The target is an acylphosphatase from Oscillospiraceae, possibly a single domain of the protein. The site is a largely helical surface, rich in acidic residues and bordered by strands.

Target sequence: MEKVRRHIIFYGYVQGVGFRWKALHTARRFGISGWVRNLDDGSVEMEAEGLSGDIEDLIAAMENHSWGSVERISSEDIPLHGDYEFEVR

The binder is a 120-residue nanobody, numbered sequentially along its chain, with this starting sequence: ELQLVESGGGLVQAGGSLTVSCAASGDVSSIVSMGWSRQAPGKERELVAEIFRSGSINYADTVKGRFTISRDNAKNTLYLQMNSLKPEDTAMYYCAALTVTRSREYYKHWGQGTQVTVSG

Backbone model:
Amino acid sequence: MEKVRRHIIFYGYVQGVGFRWKALHTARRFGISGWVRNLDDGSVEMEAEGLSGDIEDLIAAMENHSWGSVERISSEDIPLHGDYEFEVR
Amino acid sequence: ELQLVESGGGLVQAGGSLTVSCAASGDVSSIVSMGWSRQAPGKERELVAEIFRSGSINYADTVKGRFTISRDNAKNTLYLQMNSLKPEDTAMYYCAALTVTRSREYYKHWGQGTQVTVSG
């Protein structure tokens, strides 16, 4: 079980629909640290640090939310930061 | 290529039970979650239930306590057991899967759907 950090972009109808609140709540449930923020192009940006399986579950949970619609998700591994909290920025 | 094929839909009386199935084939190792959504005539598609690779499960409030999602990993088959069916459960039921590529891109896949009709 390996700890990783990922940079993730969610594209679609993802702003103004409670998406960042869901990300915060879900990340805390799974013990994932990092942050989430809205981007000017309408997408949502996240950095997530934790077990790779938990991050996959977080991504899948965010994709299947009934309120908005996620059209595309991209992610890449980035260096660990070693933080312990998840924040909305 | 991932392929999803639903089966088991049909006509059932209110209060009855029905199980629908979704057989996954092809690149099944890339699946990170599977689930069921439904679309009734004149309504938007709604998530019914989902199961993650970890085994965690989520249900829509409208079906909690009545529906059970399960997965047979040996057969790569997803099930939705529907009990205490109501006319409001009448819909086309779609199997869906989320996959991830080696380049960390995520894609949604849908089956063709299976019709469930609940008569009262």

All structures and outcomes here are computational predictions, untested by experiment. Each round is compared with the baseline, the best design up to that point.

### Round 1: L98Q

L98Q, in CDR3, is predicted to diminish binding. The leucine rests against target A60 and E63, whereas the variant cannot be placed reliably on the target. A polar amide is probably a poorer partner for the alanine's methyl group.

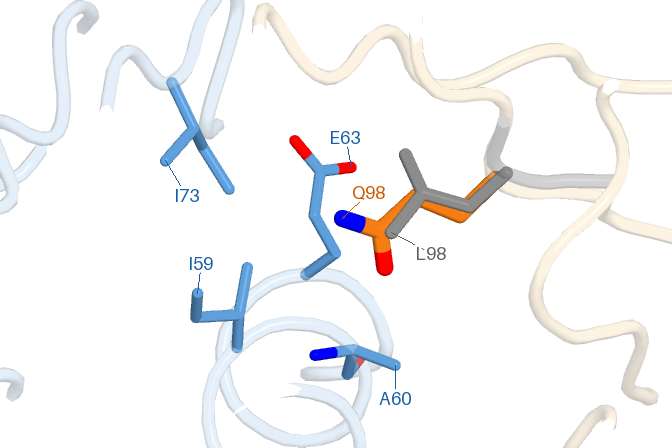
L98Q is shown near target A60 and E63, with the old side chain gray, the new one orange and target residues blue. Throughout, dashed lines are the polar contacts of just the one model drawn; the text goes by what most predictions agree on, which may be fewer bonds.

### Round 2: Y106D

Predicted binding is weaker with Y106D in CDR3. The tyrosine covers target I59 and I73 and forms a backbone hydrogen bond with I73. Aspartate yields no dependable complex, plausibly because a short, charged group suits neither these isoleucines nor their acidic surroundings.

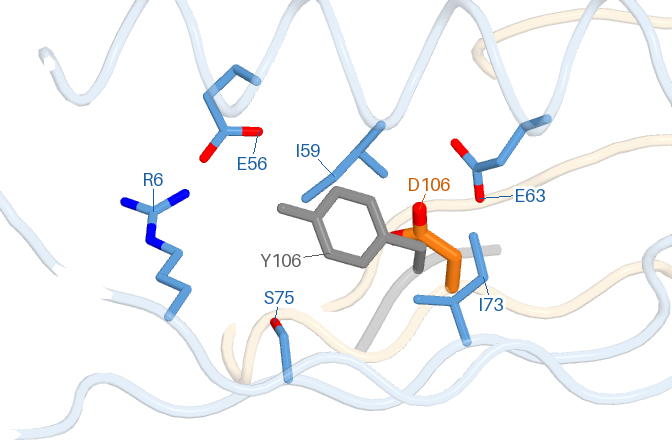
Y106D is shown with target E56, I59, E63 and I73.

### Round 3: Y106V

Y106V is also predicted to be damaging, and the binder's placement is uncertain. Hydrophobicity alone seems insufficient here, since valine probably lacks the reach to cover target I59 and I73.

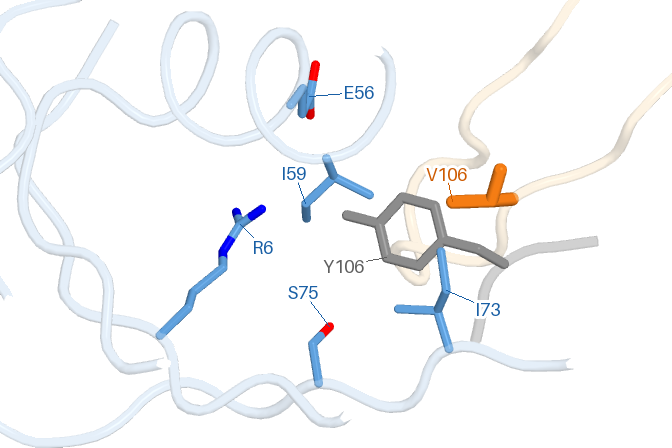
Y106V appears beside target I59 and I73.

### Round 4: V32A and S33R

Together, the CDR1 substitutions V32A and S33R are predicted to diminish binding. In the baseline, binder V32 grazes target E56, and binder S33 grazes target A60 and N64. Arginine might crowd the helix, but the variant's structure is unreliable and the two effects cannot be separated.

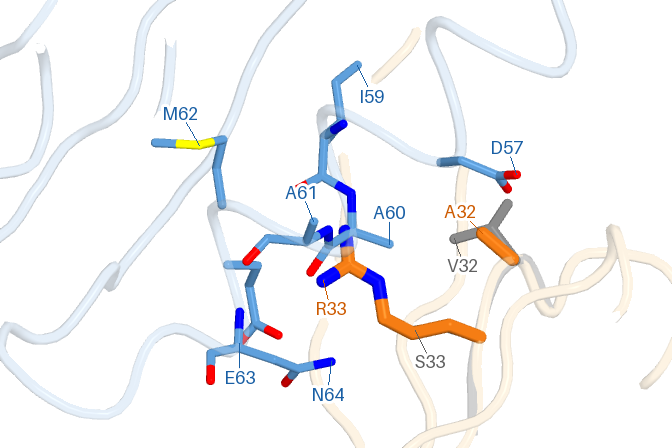
V32A and S33R are overlaid on the baseline pose near target A60 and N64.

### Round 5: S56R

S56R, in CDR2, is predicted to boost binding greatly. The serine has no lasting contact with the target, whereas arginine lies against target F30 and forms salt bridges with D54 and D57. Its length and positive charge appear to match an aromatic ring flanked by carboxylates. This variant becomes the baseline.

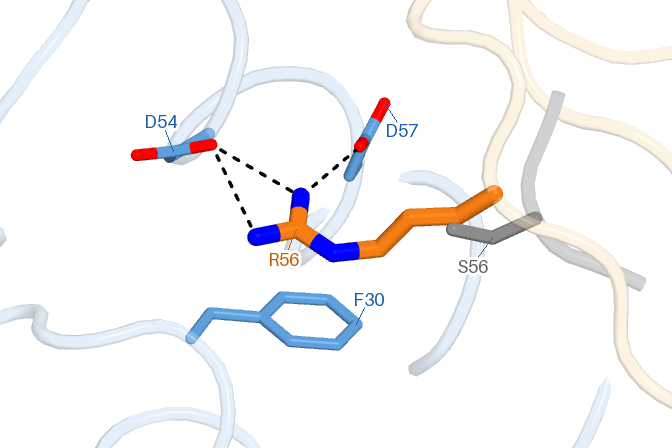
S56R is shown with target F30, D54 and D57.

### Round 6: S54A and E105S

Combining S54A in CDR2 with E105S in CDR3 makes predicted binding much weaker. Alanine lacks the hydroxyl that hydrogen-bonds to target D57, while binder position 105 only skims the target before and after. Elsewhere, binder K108 loses its salt bridge to target E63, and binder S33 gains a hydrogen bond to target N64. The lost polar contacts may explain the result, though neither substitution is tested alone.

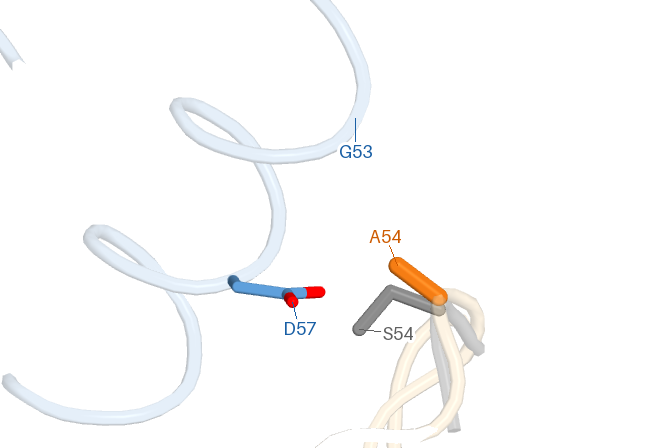
S54A appears beside target G53 and D57.

### Round 7: S54G and Y106F

S54G with Y106F is predicted to be damaging. Glycine gives up the hydrogen bond to target D57. Phenylalanine still covers target I59 and I73 but loses the tyrosine's contacts with E56 and its backbone bond to I73. Either missing hydroxyl could matter, and a new salt bridge from binder R53 to target E56 apparently does not compensate.

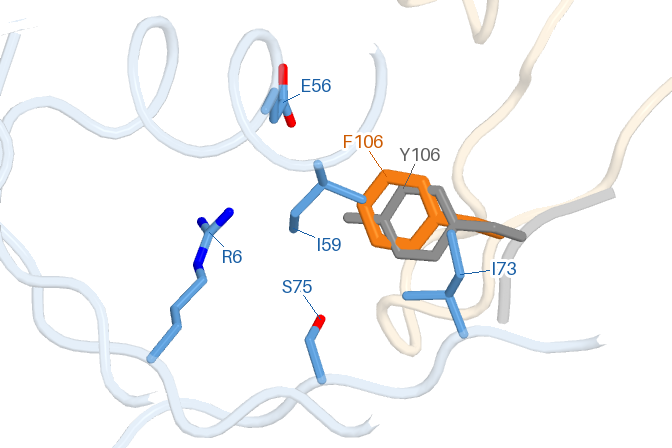
Y106F is drawn with target E56, I59 and I73.

### Round 8: R56T

R56T is predicted to diminish binding sharply. Contact with target F30 and the salt bridges to D54 and D57 disappear, leaving only a glancing touch on D57. Threonine is polar but seems too short to span this patch.

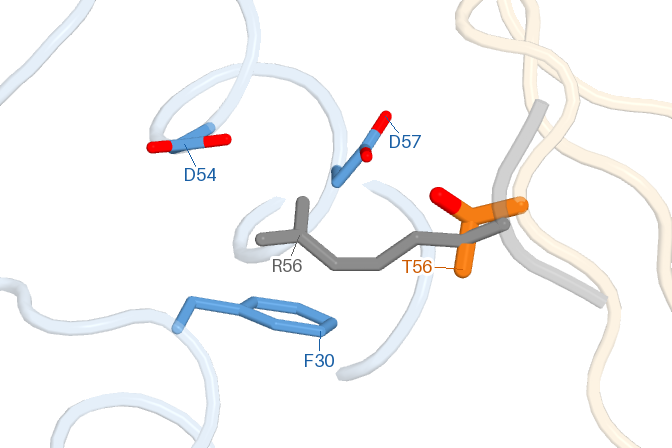
R56T is shown near target F30, D54 and D57.

### Round 9: R56I

Predicted binding is much weaker with R56I as well. Isoleucine merely brushes target D57 and, although hydrophobic, does not engage F30. The position appears to need a polar group that reaches the aspartates.

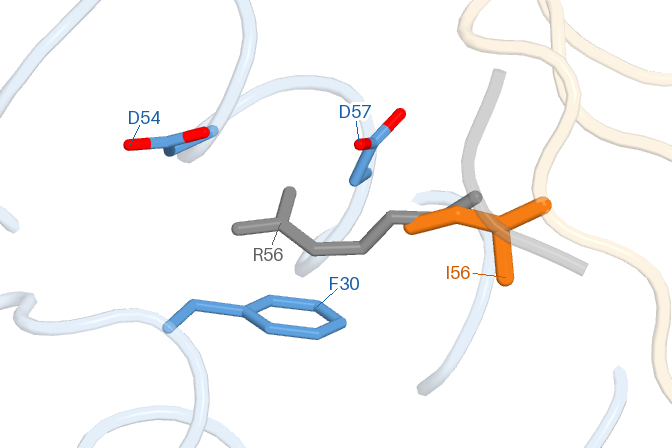
R56I appears with target F30, D54 and D57.

### Round 10: Y106H

Y106H is predicted to be damaging. Histidine retains the hydrogen bond to target E56 and contact with I59 and I73, but loses the packing against E56 and the backbone bond to I73. Binder K108 also disengages from target E63, while binder S33 gains a hydrogen bond to target N64. The smaller, more polar ring may seat CDR3 less well.

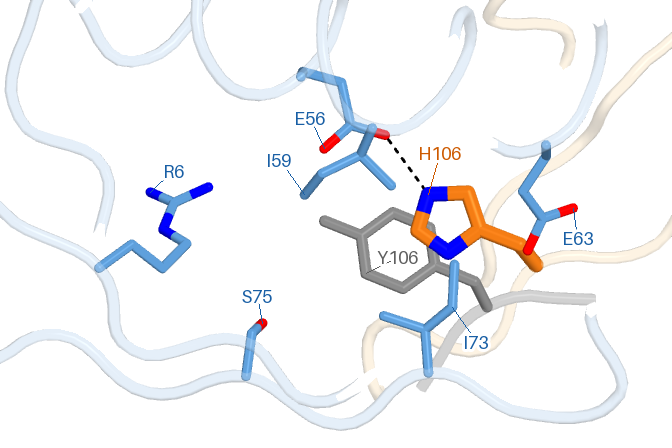
Y106H is drawn among target E56, I59, E63 and I73.

### Round 11: S33R and R56S

Pairing S33R with R56S is predicted to diminish binding severely, and no trustworthy complex emerges. Reverting to serine removes the arginine that engages target F30, D54 and D57, which round 5 suggests could explain a large loss by itself. Any added cost of S33R, near target A60, is unresolved.

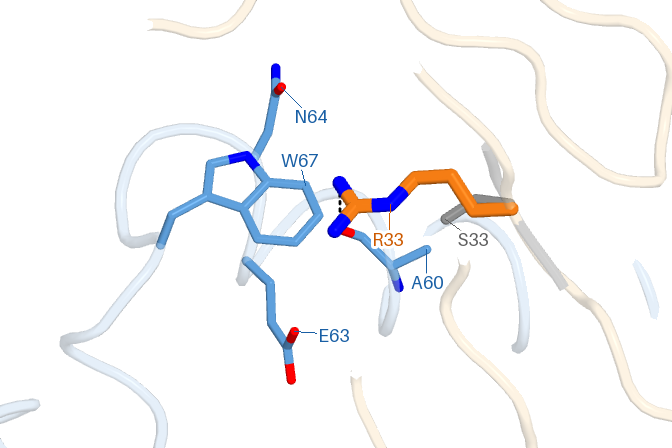
S33R is shown near target A60, E63, N64 and W67.

### Round 12: R104L and Y106W

The CDR3 pair R104L and Y106W is predicted to be tolerated, with little net change. Leucine stays against target S75 and adds E76, shedding both a salt bridge to D77 and a likely repulsion from R6. Tryptophan covers target E56, I59 and I73, with a hydrogen bond to S75 replacing those to E56 and I73. Binder V32 and R53 also engage target E56. Gains and losses may cancel, and neither substitution is carried forward.

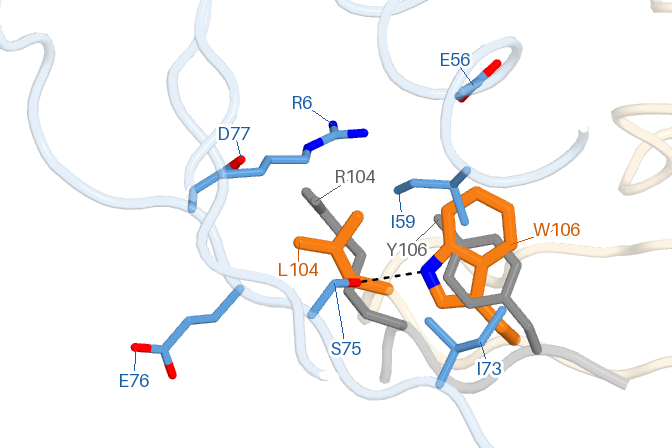
R104L and Y106W appear with target R6, I59, I73, S75 and D77.

### Round 13: R56N and Y106T

With R56N and Y106T, predicted binding is much weaker. Asparagine keeps contact with target F30 and hydrogen-bonds to D54 and D57, but threonine leaves E56, I59 and I73 for E63. The binder shifts: its F52 meets target F30, its S54 trades a hydrogen bond to target D57 for one to G53, and its R104 leaves target R6 and D77. Losing the large ring is a plausible cause, although the pair does not isolate it.

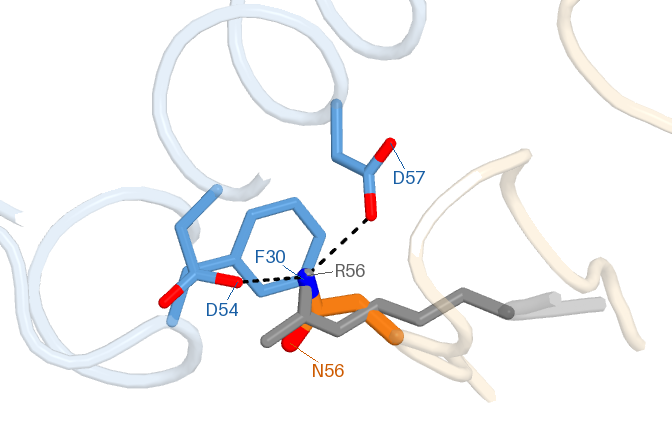
R56N is drawn beside target F30, D54 and D57.

### Round 14: E105V

E105V is predicted to diminish binding. The glutamate only skims target R72, I73 and S74, and valine makes no persistent contact. These marginal contacts do not explain the loss.

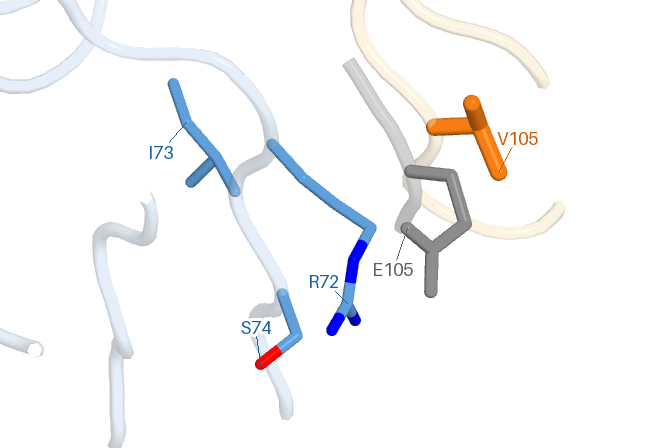
E105V is shown near target R72, I73 and S74.

### Round 15: V32H and R56N

V32H with R56N is predicted to be advantageous. Where valine only grazes target E56, histidine rests on E56 and A60 and hydrogen-bonds to D57 and the E56 backbone. Asparagine again lies against target F30, replacing the salt bridges to D54 and D57 with hydrogen bonds.

The binder shifts, and its F52 and S54 rearrange as in round 13. Binder Y106 loses its hydrogen bond to target E56 and now lies on A60 and E63, while binder R104 swaps target D77 for E56 as its salt-bridge partner. The histidine's contacts may contribute, but neither substitution is isolated. Both pass into the new baseline.

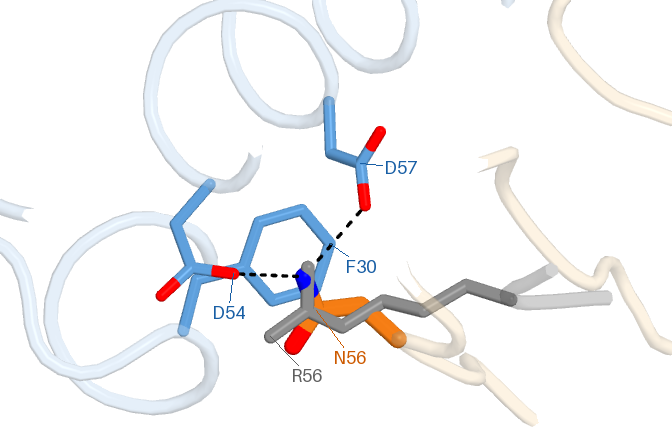
R56N appears among target F30, D54 and D57.

### Round 16: N56S and V100S

N56S with V100S is predicted to be highly damaging, leaving the complex poorly defined. Binder V100, in CDR3, has no stable target contact, whereas the asparagine engages target F30, D54 and D57. Serine's short reach at binder position 56 is the likelier cause, though V100S could affect the loop's shape.

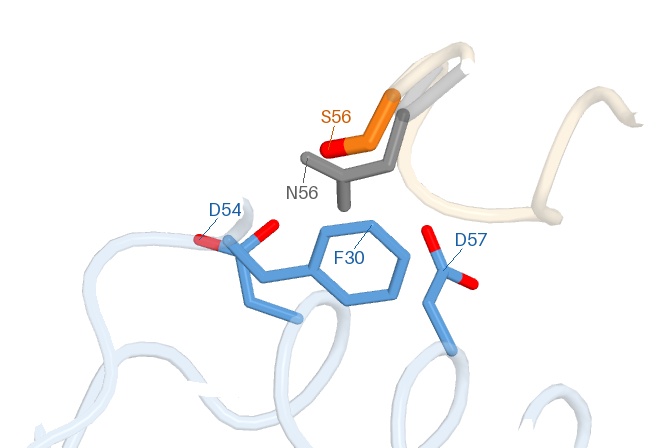
N56S is overlaid on the baseline pose beside target F30, D54 and D57.

### Round 17: N56T and Y106H

Predicted binding falls steeply with N56T and Y106H. The replaced asparagine contacts target F30, D54 and D57, and the tyrosine contacts A60 and E63. The variant cannot be positioned with confidence. Both new residues fare poorly alone on the earlier baseline, so both may contribute.

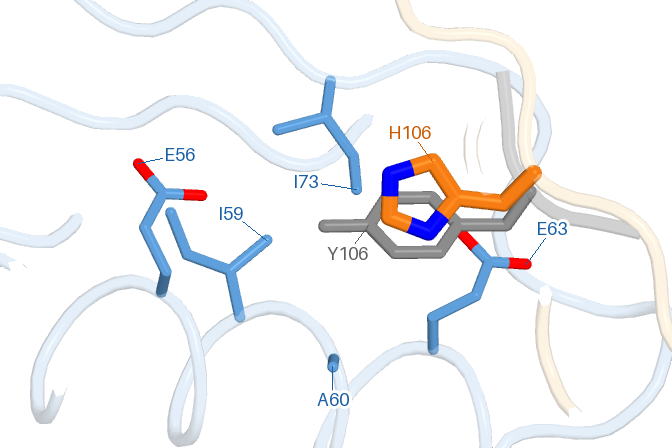
Y106H is overlaid on the baseline pose near target I59, A60 and E63.

### Round 18: R104G

R104G is predicted to be tolerated, leaving binding essentially unchanged. Glycine makes no sustained contact, so the salt bridge to target E56 disappears along with the like-charge approach to target R6. These effects may offset each other, and the baseline is retained.

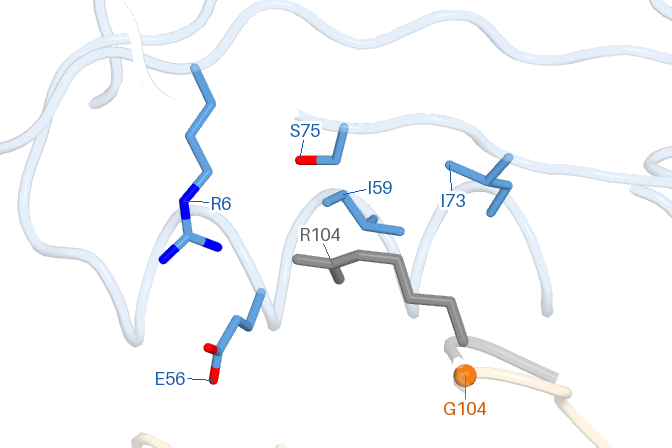
R104G is shown with target R6, E56 and S75.

### Final design

The best design is that of round 15, which differs from the start by V32H and S56N. Its predicted binding is much stronger than the start's, and its interface is modelled with confidence.

Final sequence: ELQLVESGGGLVQAGGSLTVSCAASGDVSSIHSMGWSRQAPGKERELVAEIFRSGNINYADTVKGRFTISRDNAKNTLYLQMNSLKPEDTAMYYCAALTVTRSREYYKHWGQGTQVTVSG

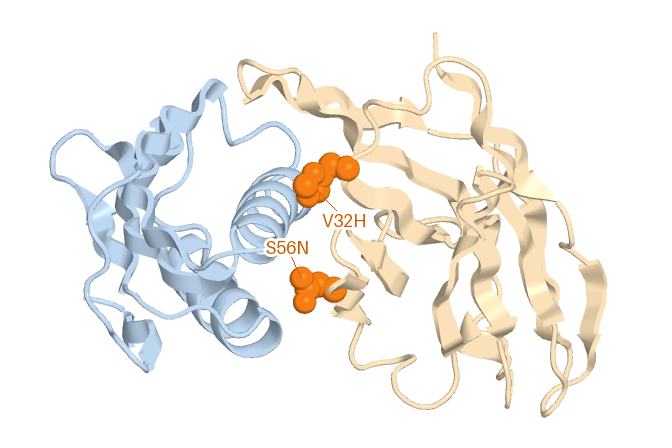
The final complex shows the target in pale blue and the binder in pale orange, with the V32H and S56N side chains as orange spheres.

The predictions favor a binder whose CDR2 engages target F30, D54 and D57. Binder position 56 does best with a side chain that both touches the ring and bonds to the carboxylates: arginine, or asparagine when paired with histidine at 32. In the final model, binder F52 and L98 provide hydrophobic cover around target A60, while binder E50, S54, N58 and K108 add hydrogen bonds.

In CDR3, the predictions favor a large aromatic residue at 106, namely tyrosine or, alongside R104L, tryptophan. Position 104 is permissive, and glutamate is preferred to valine at 105 for unclear reasons. They disfavor serine, threonine or isoleucine at 56, glutamine at 98 and smaller residues at 106. Arginine at 33 and removal of the hydroxyl at 54 also look unfavorable, although both are tested only in combination.